A phenylalanine at the start of a helix offers its ring to the antibody in this design exercise, whose target is a helix-turn-helix domain-containing protein from Pseudomonadota. Every structure and binding effect described here is predicted by computer, and none is measured.

Target sequence: MDHVEISYRLRRIGKTQADIARNLGVSPGVVSNVIHGRITSFTVASHIAALIGHEVSELWPSIYVFRPRKIRGGER

Starting antibody Fv: VH: EVQLVESGGGLVKPGGSLKLSCAASGFTIEDYFMSWVRQSPEKRLEWVATIDPEDDTTYYPDSVKGRFTISRDNAKNTLYLQMSSLRSDDTAIYYCTRTYPNAWRFEYWGQGTILTVSS VL: DIVVTQSPKFMSTSAGDRVSITCKARQDVSRLFNWYQQKPGQSPKLLIYRANKRFTGVPDRFTGSGSGTDFTLTISSVQSEDVADYFCQQGLSLPLTFGAGTKLELK

Co-folded model of the target and the binder:
Amino acid sequence: MDHVEISYRLRRIGKTQADIARNLGVSPGVVSNVIHGRITSFTVASHIAALIGHEVSELWPSIYVFRPRKIRGGER
Amino acid sequence: EVQLVESGGGLVKPGGSLKLSCAASGFTIEDYFMSWVRQSPEKRLEWVATIDPEDDTTYYPDSVKGRFTISRDNAKNTLYLQMSSLRSDDTAIYYCTRTYPNAWRFEYWGQGTILTVSS
Amino acid sequence: DIVVTQSPKFMSTSAGDRVSITCKARQDVSRLFNWYQQKPGQSPKLLIYRANKRFTGVPDRFTGSGSGTDFTLTISSVQSEDVADYFCQQGLSLPLTFGAGTKLELK
């Protein structure tokens, strides 16, 4: 799912990126970068996926694996 | 089978310290979000701490921030809660949980260990 | 903090009856809302997540519904093993918060 569709679905439920940042205690820039796939955060990605009724792998199929792991041996 | 077994609870005076342990089996704790949730004598549930396996980021409510520290030993497959500056309102059953950040659900719970803070 | 109000506090019913437990969040939490069951002498167990999804092993007589601020857990035909305390929890905003619980008893 591309970032335009994700942003559209968030807007339809009345959630802004600033709202998400506030709810999780992260910067709005982090939320934007996760939506665009520029950085990884399983916490932020999972929260966004939950808001629009999905699992993380459905929104970012090439970035996140099923169970979260500490990113160390899987760094690219 | 997922199992979580808490230990280390007891009776402590106000201002005291105590460390709880949670032994995990049936999964590798290193791969999962883990939390502590407590239940007061009035049966109220309160989230206490969460640790993110990705980078070991920790989260706490204001009620315990600065007094409690969640940590883990991946080699022992064990979660910890270090508690200090204990108060009577910290009296509760403390549960270890395996947590998933998609809607912040607490998927599996241990049996709990009892902390009593009393003069 | 998002306060969650749960009702009723106590419910007495007969086996086979349909019962509903409600929670209200003071702010819109979308569908980020979970339900737990705690049988006597046991720890809580996850029943429902994201408002209406049953967790592994949960019987289909348990259904969740709602979005925004109003959420309902329904048991379509109460069984004797459903005697428990039930708790709801919002998962939108840290700190995570729970309802005060509902005790379900059989007559």

The prefixes H: and L: mark the antibody's heavy and light chains, and residues without a prefix, such as that phenylalanine, Phe42, belong to the target. Numbering runs sequentially along each chain and follows no antibody scheme. Each variant is built on, and compared with, the best design so far, called the template.

## Variant 1: H:W104F/L:S93P

Problem: H:Trp104 in CDR-H3 rests against Leu24 and Thr43, while L:Ser93 in CDR-L3 touches and hydrogen-bonds to Asn23. Judge the H:W104F/L:S93P variant: does predicted binding drop?

Solution: Yes, steeply, and the template stays. No reliable complex emerges, so the new contacts are unknown. A smaller ring may leave a gap, and proline lacks serine's hydroxyl, but the two effects cannot be separated here.

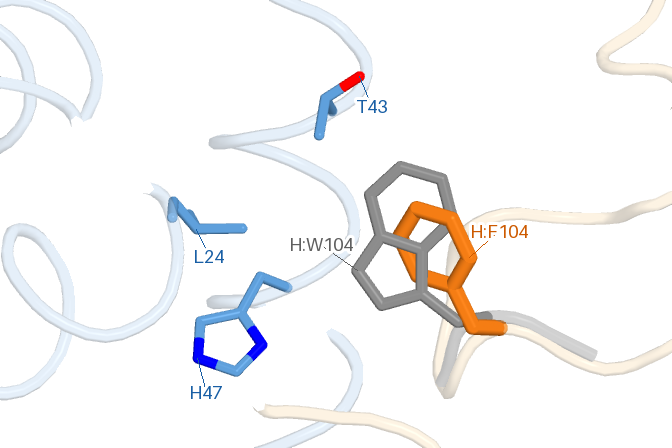
H:W104F near Leu24, Thr43 and His47, with the old side chain gray, the new one orange and target residues blue. Only one of the repeated predictions is pictured each time, with dashes for its possible hydrogen bonds; the text follows the consensus of the predictions, so the two can differ.

## Variant 2: L:L92Y

Problem: L:Leu92 in CDR-L3 leans on Asn23, and its backbone hydrogen-bonds to His47. Gain, loss or no change from L:L92Y?

Solution: Essentially no predicted change, so leucine stays. Tyrosine keeps those contacts, reaches Lys15 and Leu51, and hydrogen-bonds to Lys15 and Asn23. L:Asp28 trades its backbone bond to Lys15 for a salt bridge. The added polar contacts may only repay the cost of displacing water.

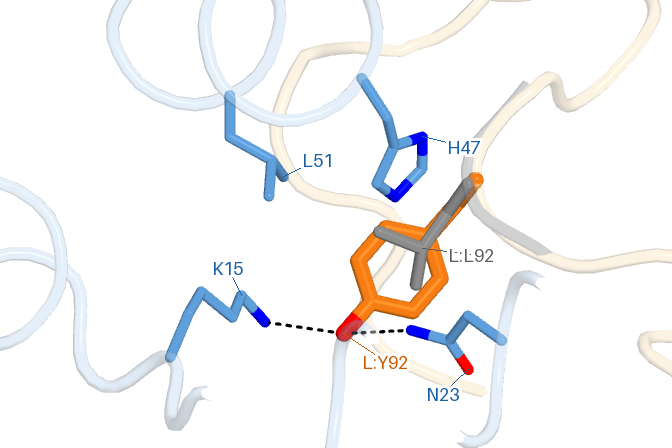
L:L92Y with Lys15, Asn23, His47 and Leu51.

## Variant 3: H:N102L/L:S93N

Problem: H:Asn102 in CDR-H3 touches Ala50 and hydrogen-bonds to the backbone of Ser46 and His54. L:Ser93 bonds to Asn23. Does the H:N102L/L:S93N variant retain less affinity than the template?

Solution: Yes, it is predicted to retain far less and is dropped. Its placement on the target is uncertain. Leucine cannot reproduce the amide's hydrogen bonds, and asparagine may crowd the serine's space; either could be responsible.

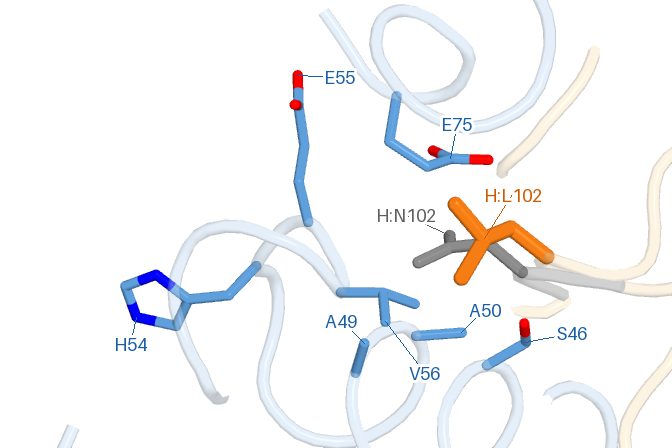
H:N102L with Ser46, Ala50 and His54.

## Variant 4: L:L32V

Problem: L:Leu32 in CDR-L1 covers Ala50 and Leu51. Could L:L32V weaken the interaction?

Solution: Unlikely; modelled binding stays similar, and the template stands. Valine covers the same residues, so a smaller aliphatic group seems adequate. Elsewhere, changes may cancel out: for example, H:Arg105 gains a salt bridge with Glu55 while H:Asn102 loses its bond to Ser46.

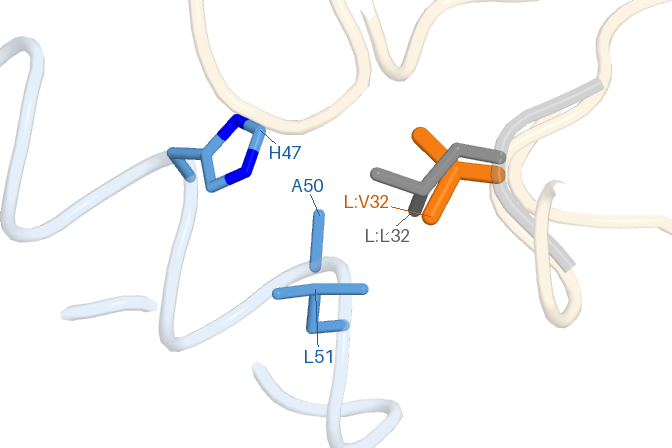
L:L32V with His47, Ala50 and Leu51.

## Variant 5: H:P101L/H:N102D

Problem: In CDR-H3, H:Pro101 lies against Phe42 and Ser46, and H:Asn102 bonds to the backbone of Ser46 and His54. Judge H:P101L/H:N102D: does binding fall?

Solution: Yes, it is predicted to fall sharply, and the pair is discarded. The model finds no convincing binding arrangement. Removing proline could loosen the loop, while aspartate cannot donate hydrogen bonds and brings negative charge near Glu55. Neither explanation is tested separately.

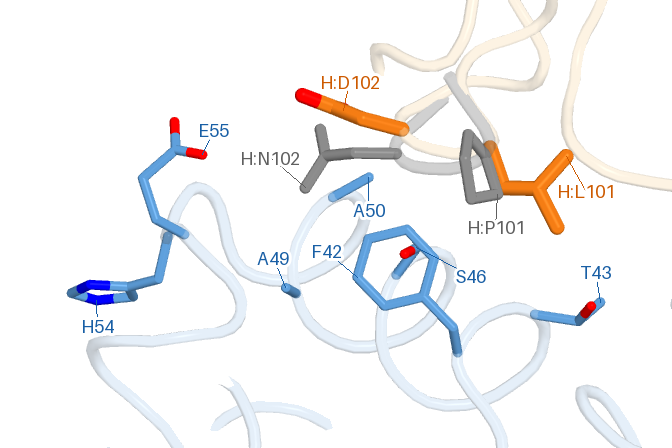
H:P101L/H:N102D with Phe42, Ser46, His54 and Glu55.

## Variant 6: H:Y59N

Problem: H:Tyr59 in CDR-H2 only grazes Leu24 and Thr43. Gain, loss or no change from H:Y59N?

Solution: No real change is computed, and tyrosine remains. Asparagine makes no lasting contact, while H:Tyr32 picks up one with Pro68. The ring's glancing touch probably contributes little.

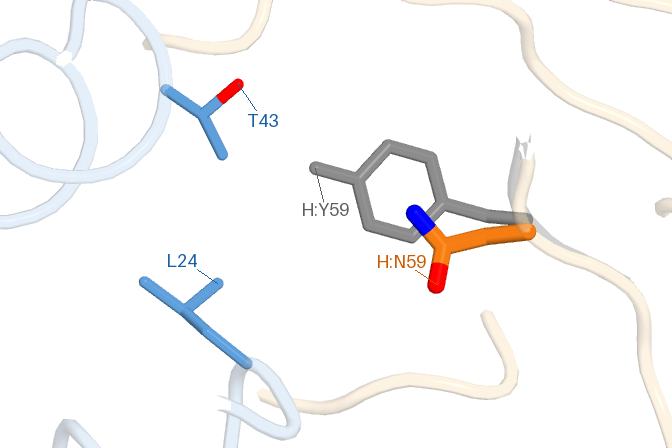
H:Y59N with Leu24 and Thr43.

## Variant 7: H:P53M

Problem: H:Pro53 in CDR-H2 has no consistent contact with the target. Does the H:P53M variant retain less affinity than the template?

Solution: No, it is predicted to hold more and becomes the template. Methionine reaches Phe42, and H:Tyr59 gains a hydrogen bond to Thr43. The long, flexible, nonpolar side chain probably helps by covering aromatic surface that proline cannot reach.

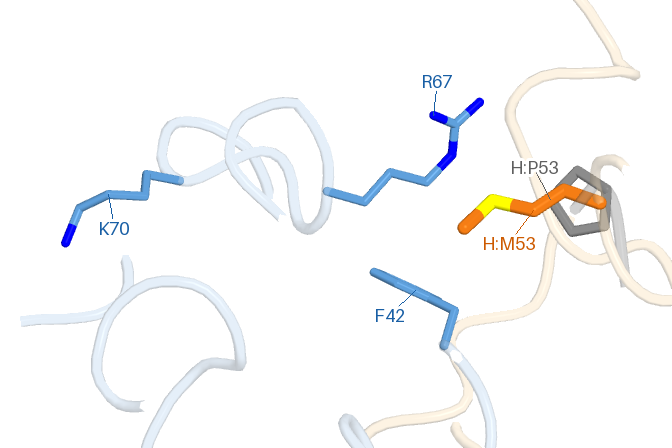
H:P53M with Phe42, Arg67 and Lys70.

## Variant 8: L:S30V

Problem: L:Ser30 in CDR-L1 brushes Ile13, Lys15 and Leu51. Could L:S30V weaken the interaction?

Solution: Unlikely; the prediction is a stronger one, and valine joins the template. It sits firmly against the same residues, and H:Tyr32 gains contact with Phe66. Ile13, Leu51 and the hydrocarbon stem of Lys15 form a greasy patch that likely suits methyl groups better than a hydroxyl.

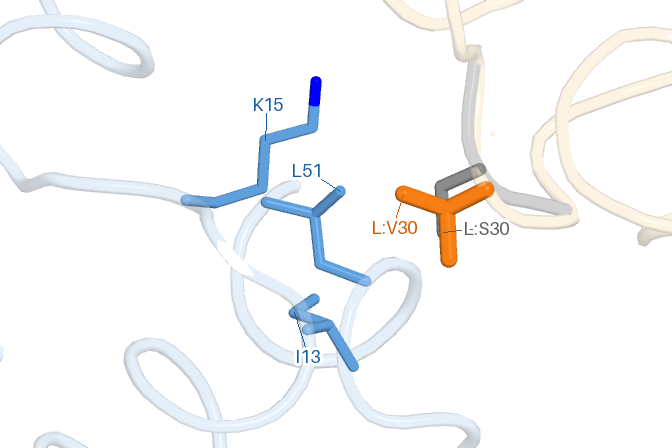
L:S30V with Ile13, Lys15 and Leu51.

## Variant 9: H:N102L

Problem: H:Asn102 touches Ala50 and bonds to the backbone of Ser46 and His54. Judge H:N102L on its own: does binding drop?

Solution: Yes, the predicted drop is large, so asparagine stays. Leucine fits against Ser46 and Ala50 but forms no hydrogen bonds, and the H:Tyr32–Phe66 and L:Arg50–Ala50 contacts disappear. Covering backbone polar groups without bonding to them is probably costly. This mutation alone could account for variant 3.

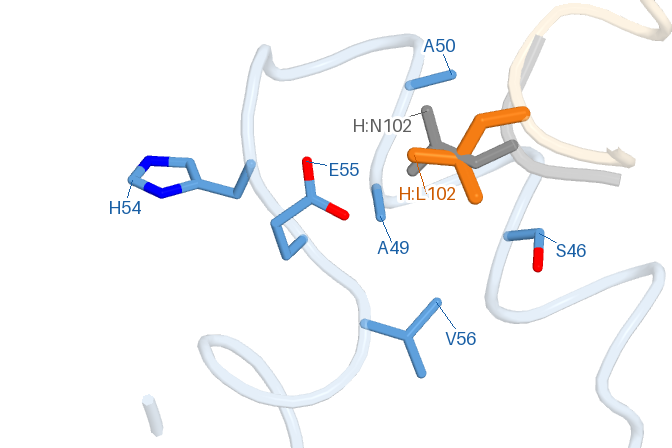
H:N102L with Ser46, Ala50, His54 and Glu55.

## Variant 10: L:L32F

Problem: L:Leu32 lies over Ala50 and Leu51. Gain, loss or no change from L:L32F?

Solution: A large predicted loss, leaving the template as it is. Phenylalanine also touches His47, but the antibody shifts on the target. The H:Asn102–Ser46 bond, the H:Glu54–Phe42 packing and a salt bridge between H:Asp31 and Arg69 are lost. Since valine is tolerated here, the ring is probably too bulky.

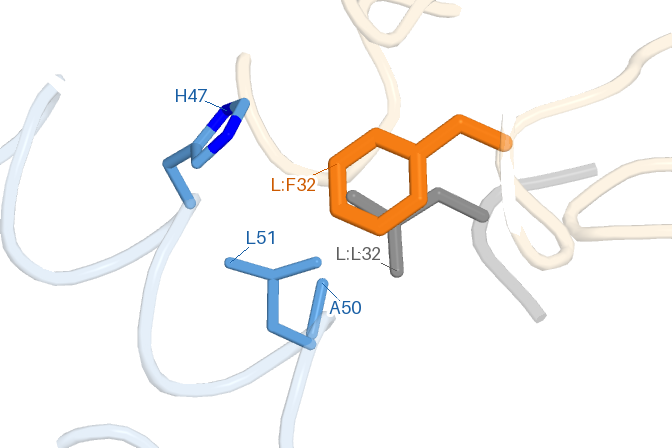
L:L32F with His47, Ala50 and Leu51.

## Variant 11: H:Y32F

Problem: H:Tyr32 in CDR-H1 meets Phe66 and Pro68. Does the H:Y32F variant retain less affinity than the template?

Solution: No, computed affinity is about the same, and the mutation is not adopted. Phenylalanine keeps Phe66 and lets go of Pro68, suggesting that neither the hydroxyl nor the Pro68 contact matters much.

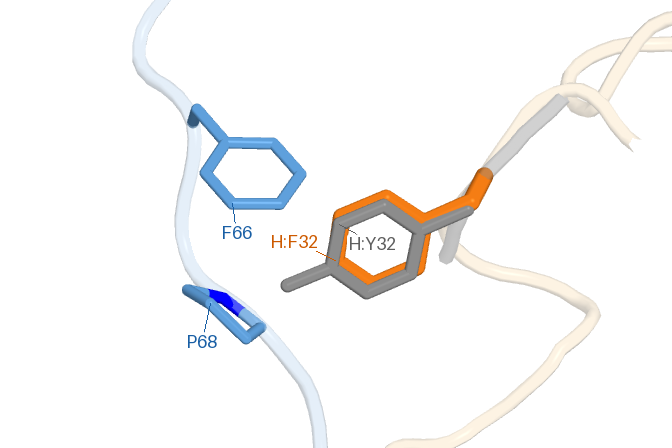
H:Y32F with Phe66 and Pro68.

## Variant 12: H:P101S

Problem: H:Pro101 nestles against Phe42 and Ser46. Could H:P101S weaken the interaction?

Solution: Yes, the model expects it to, so proline stays. Serine gives up that packing for a hydrogen bond to Ser46. New bonds also link H:Asp52 to Thr43, H:Tyr100 to Glu55 and H:Trp104 to His47, while the H:Asp31–Arg69 salt bridge goes. Proline's nonpolar ring and rigidity appear to be worth more than the added hydrogen bonds.

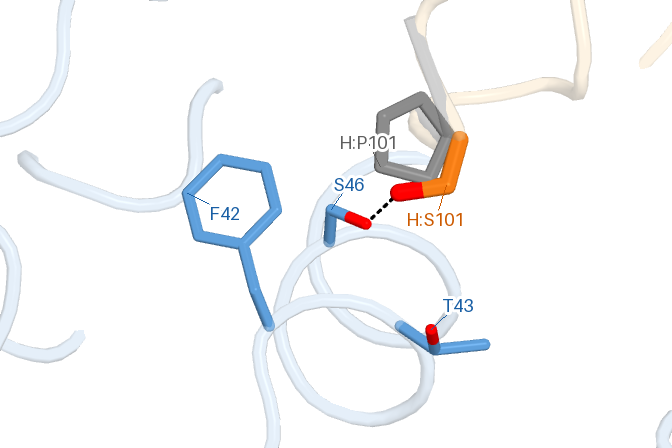
H:P101S with Phe42, Thr43 and Ser46.

## Variant 13: L:R50I

Problem: L:Arg50 in CDR-L2 touches Ala50, hydrogen-bonds to the Gly53 backbone and forms a salt bridge with Glu55. Judge L:R50I: does binding decline?

Solution: Yes, predicted binding plunges, and arginine is kept. Isoleucine makes no stable contact, and H:Asp31, H:Tyr32 and H:Phe33 lose their holds on Arg69, Phe66 and Phe42, respectively. This acidic loop seems to call for arginine's reach, charge and hydrogen-bond donors.

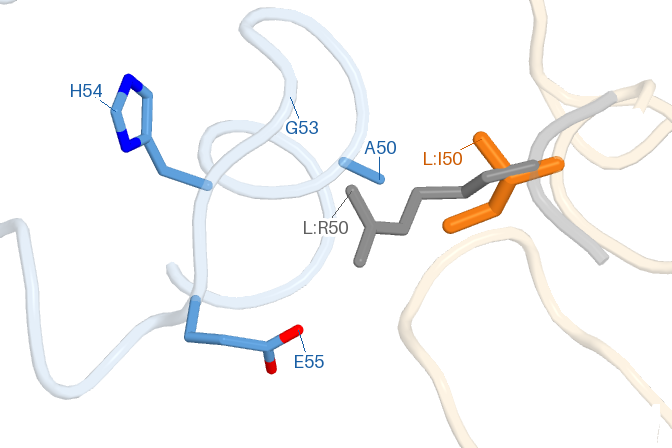
L:R50I with Ala50, Gly53 and Glu55.

## Variant 14: H:F33H/H:E54D

Problem: H:Phe33 in CDR-H1 presses on Phe42 and Thr43. H:Glu54 in CDR-H2 touches Ser41 and Phe42 and bonds to the Phe42 backbone. Gain, loss or no change from H:F33H/H:E54D?

Solution: A predicted gain, and both mutations enter the template. Histidine leaves Phe42 but touches and hydrogen-bonds to Thr43. Aspartate keeps glutamate's contacts and adds bonds to the backbone and side chain of Thr43. Elsewhere, H:Tyr100 bonds to Glu55 and H:Pro101 reaches Thr43, while the H:Tyr32–Phe66 and H:Tyr59–Thr43 contacts lapse.

The first turn of a helix exposes backbone NH groups, which a short carboxylate may cap well. Still, the credit belongs to the pair, since neither is tried alone.

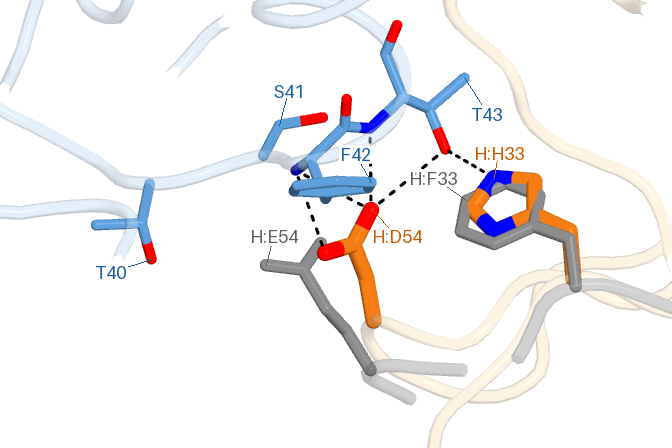
H:F33H/H:E54D with Ser41, Phe42 and Thr43.

## Variant 15: H:T57D

Problem: H:Thr57 in CDR-H2 has no persistent partner on the target. Does the H:T57D variant retain less affinity than the template?

Solution: No, it is expected to retain about the same, and threonine stays. Aspartate finds no partner either, so its charge is probably too distant to matter.

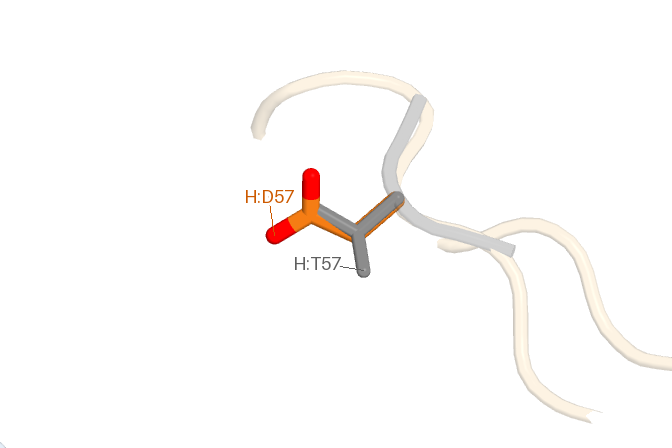
H:T57D, with no target residue close enough to draw.

## Variant 16: L:V29F

Problem: L:Val29 in CDR-L1 makes no regular contact with the target. Could L:V29F weaken the interaction?

Solution: Unlikely; predicted binding stays similar, and the template is unchanged. Phenylalanine does not engage the target either. The H:Asn102–Ser46 and L:Ser93–Asn23 hydrogen bonds disappear, and the contacts do not explain why this costs so little.

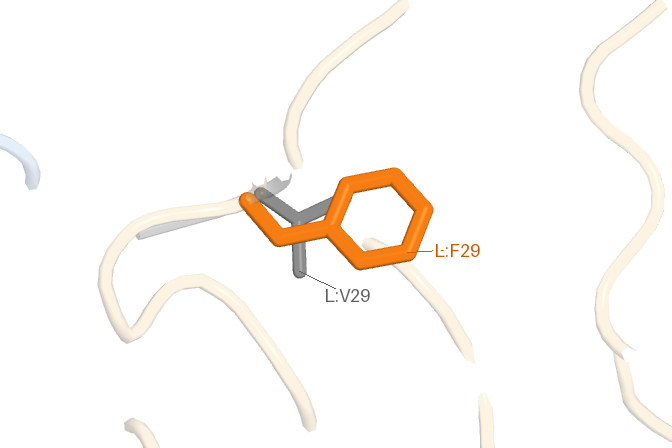
L:V29F, with no target residue nearby to show.

## Variant 17: H:W104F/L:L32V

Problem: H:Trp104 rests on Leu24 and Thr43, and L:Leu32 on Ala50 and Leu51. Judge H:W104F/L:L32V: does binding drop?

Solution: Yes, it drops in the model, and the pair is set aside. Both smaller residues keep their partners, and L:Leu92 gains Leu51, but the H:Tyr100–Glu55, H:Asn102–Ser46 and L:Ser93–Asn23 bonds are lost. L:L32V alone is neutral on the starting template, which casts suspicion on H:W104F, though shrinking both together could be the cause.

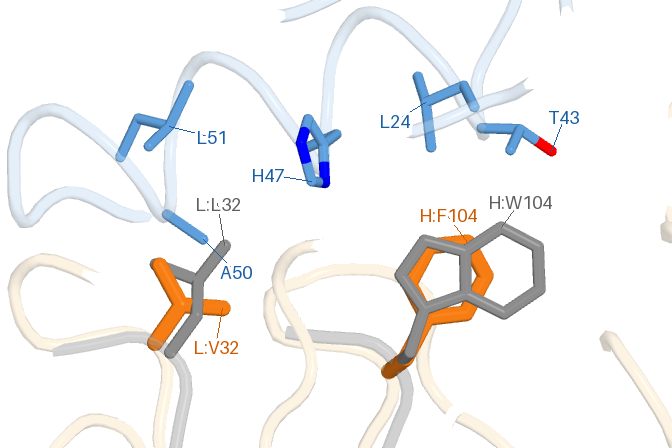
H:W104F/L:L32V with Leu24, Thr43, His47, Ala50 and Leu51.

## What the target wants

The best design is variant 14, which carries H:F33H/H:P53M/H:E54D/L:S30V. It has a confidently modelled interface and is predicted to bind far better than the starting antibody.

Final sequence: VH: EVQLVESGGGLVKPGGSLKLSCAASGFTIEDYHMSWVRQSPEKRLEWVATIDMDDDTTYYPDSVKGRFTISRDNAKNTLYLQMSSLRSDDTAIYYCTRTYPNAWRFEYWGQGTILTVSS VL: DIVVTQSPKFMSTSAGDRVSITCKARQDVVRLFNWYQQKPGQSPKLLIYRANKRFTGVPDRFTGSGSGTDFTLTISSVQSEDVADYFCQQGLSLPLTFGAGTKLELK

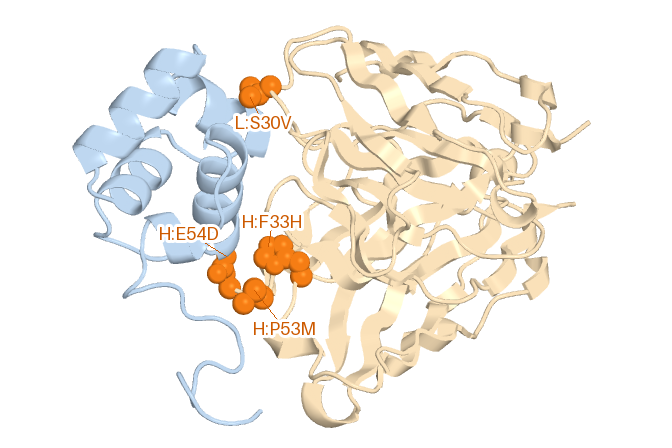
The final complex, with the target pale blue, the antibody pale orange and side chains that differ from the start as orange spheres.

Around Phe42 and Thr43, the predictions favor nonpolar cover for the ring from H:Met53 and H:Pro101, with H:His33 and H:Asp54 together supplying hydrogen bonds. At the other end of that helix, they favor the amide of H:Asn102 against the backbone of Ser46 and His54, and the long, positive L:Arg50 beside Gly53 and Glu55.

The patch of Ile13, Lys15, Ala50 and Leu51 is best met by modest aliphatic residues: valine at L:30 and leucine or valine at L:32. Keeping H:Trp104 over Leu24 and L:Ser93 beside Asn23 looks prudent, though both are changed only in pairs. The substitutions tried at H:32, H:57, H:59, L:29 and L:92 make little predicted difference.

The predictions argue against swapping H:Asn102 or L:Arg50 for a hydrophobic residue, forcing a ring into L:32, or trading the packing of H:Pro101 for a hydrogen bond. They favor side chains whose size and polarity match the surface opposite them, since extra contacts alone do not ensure a gain.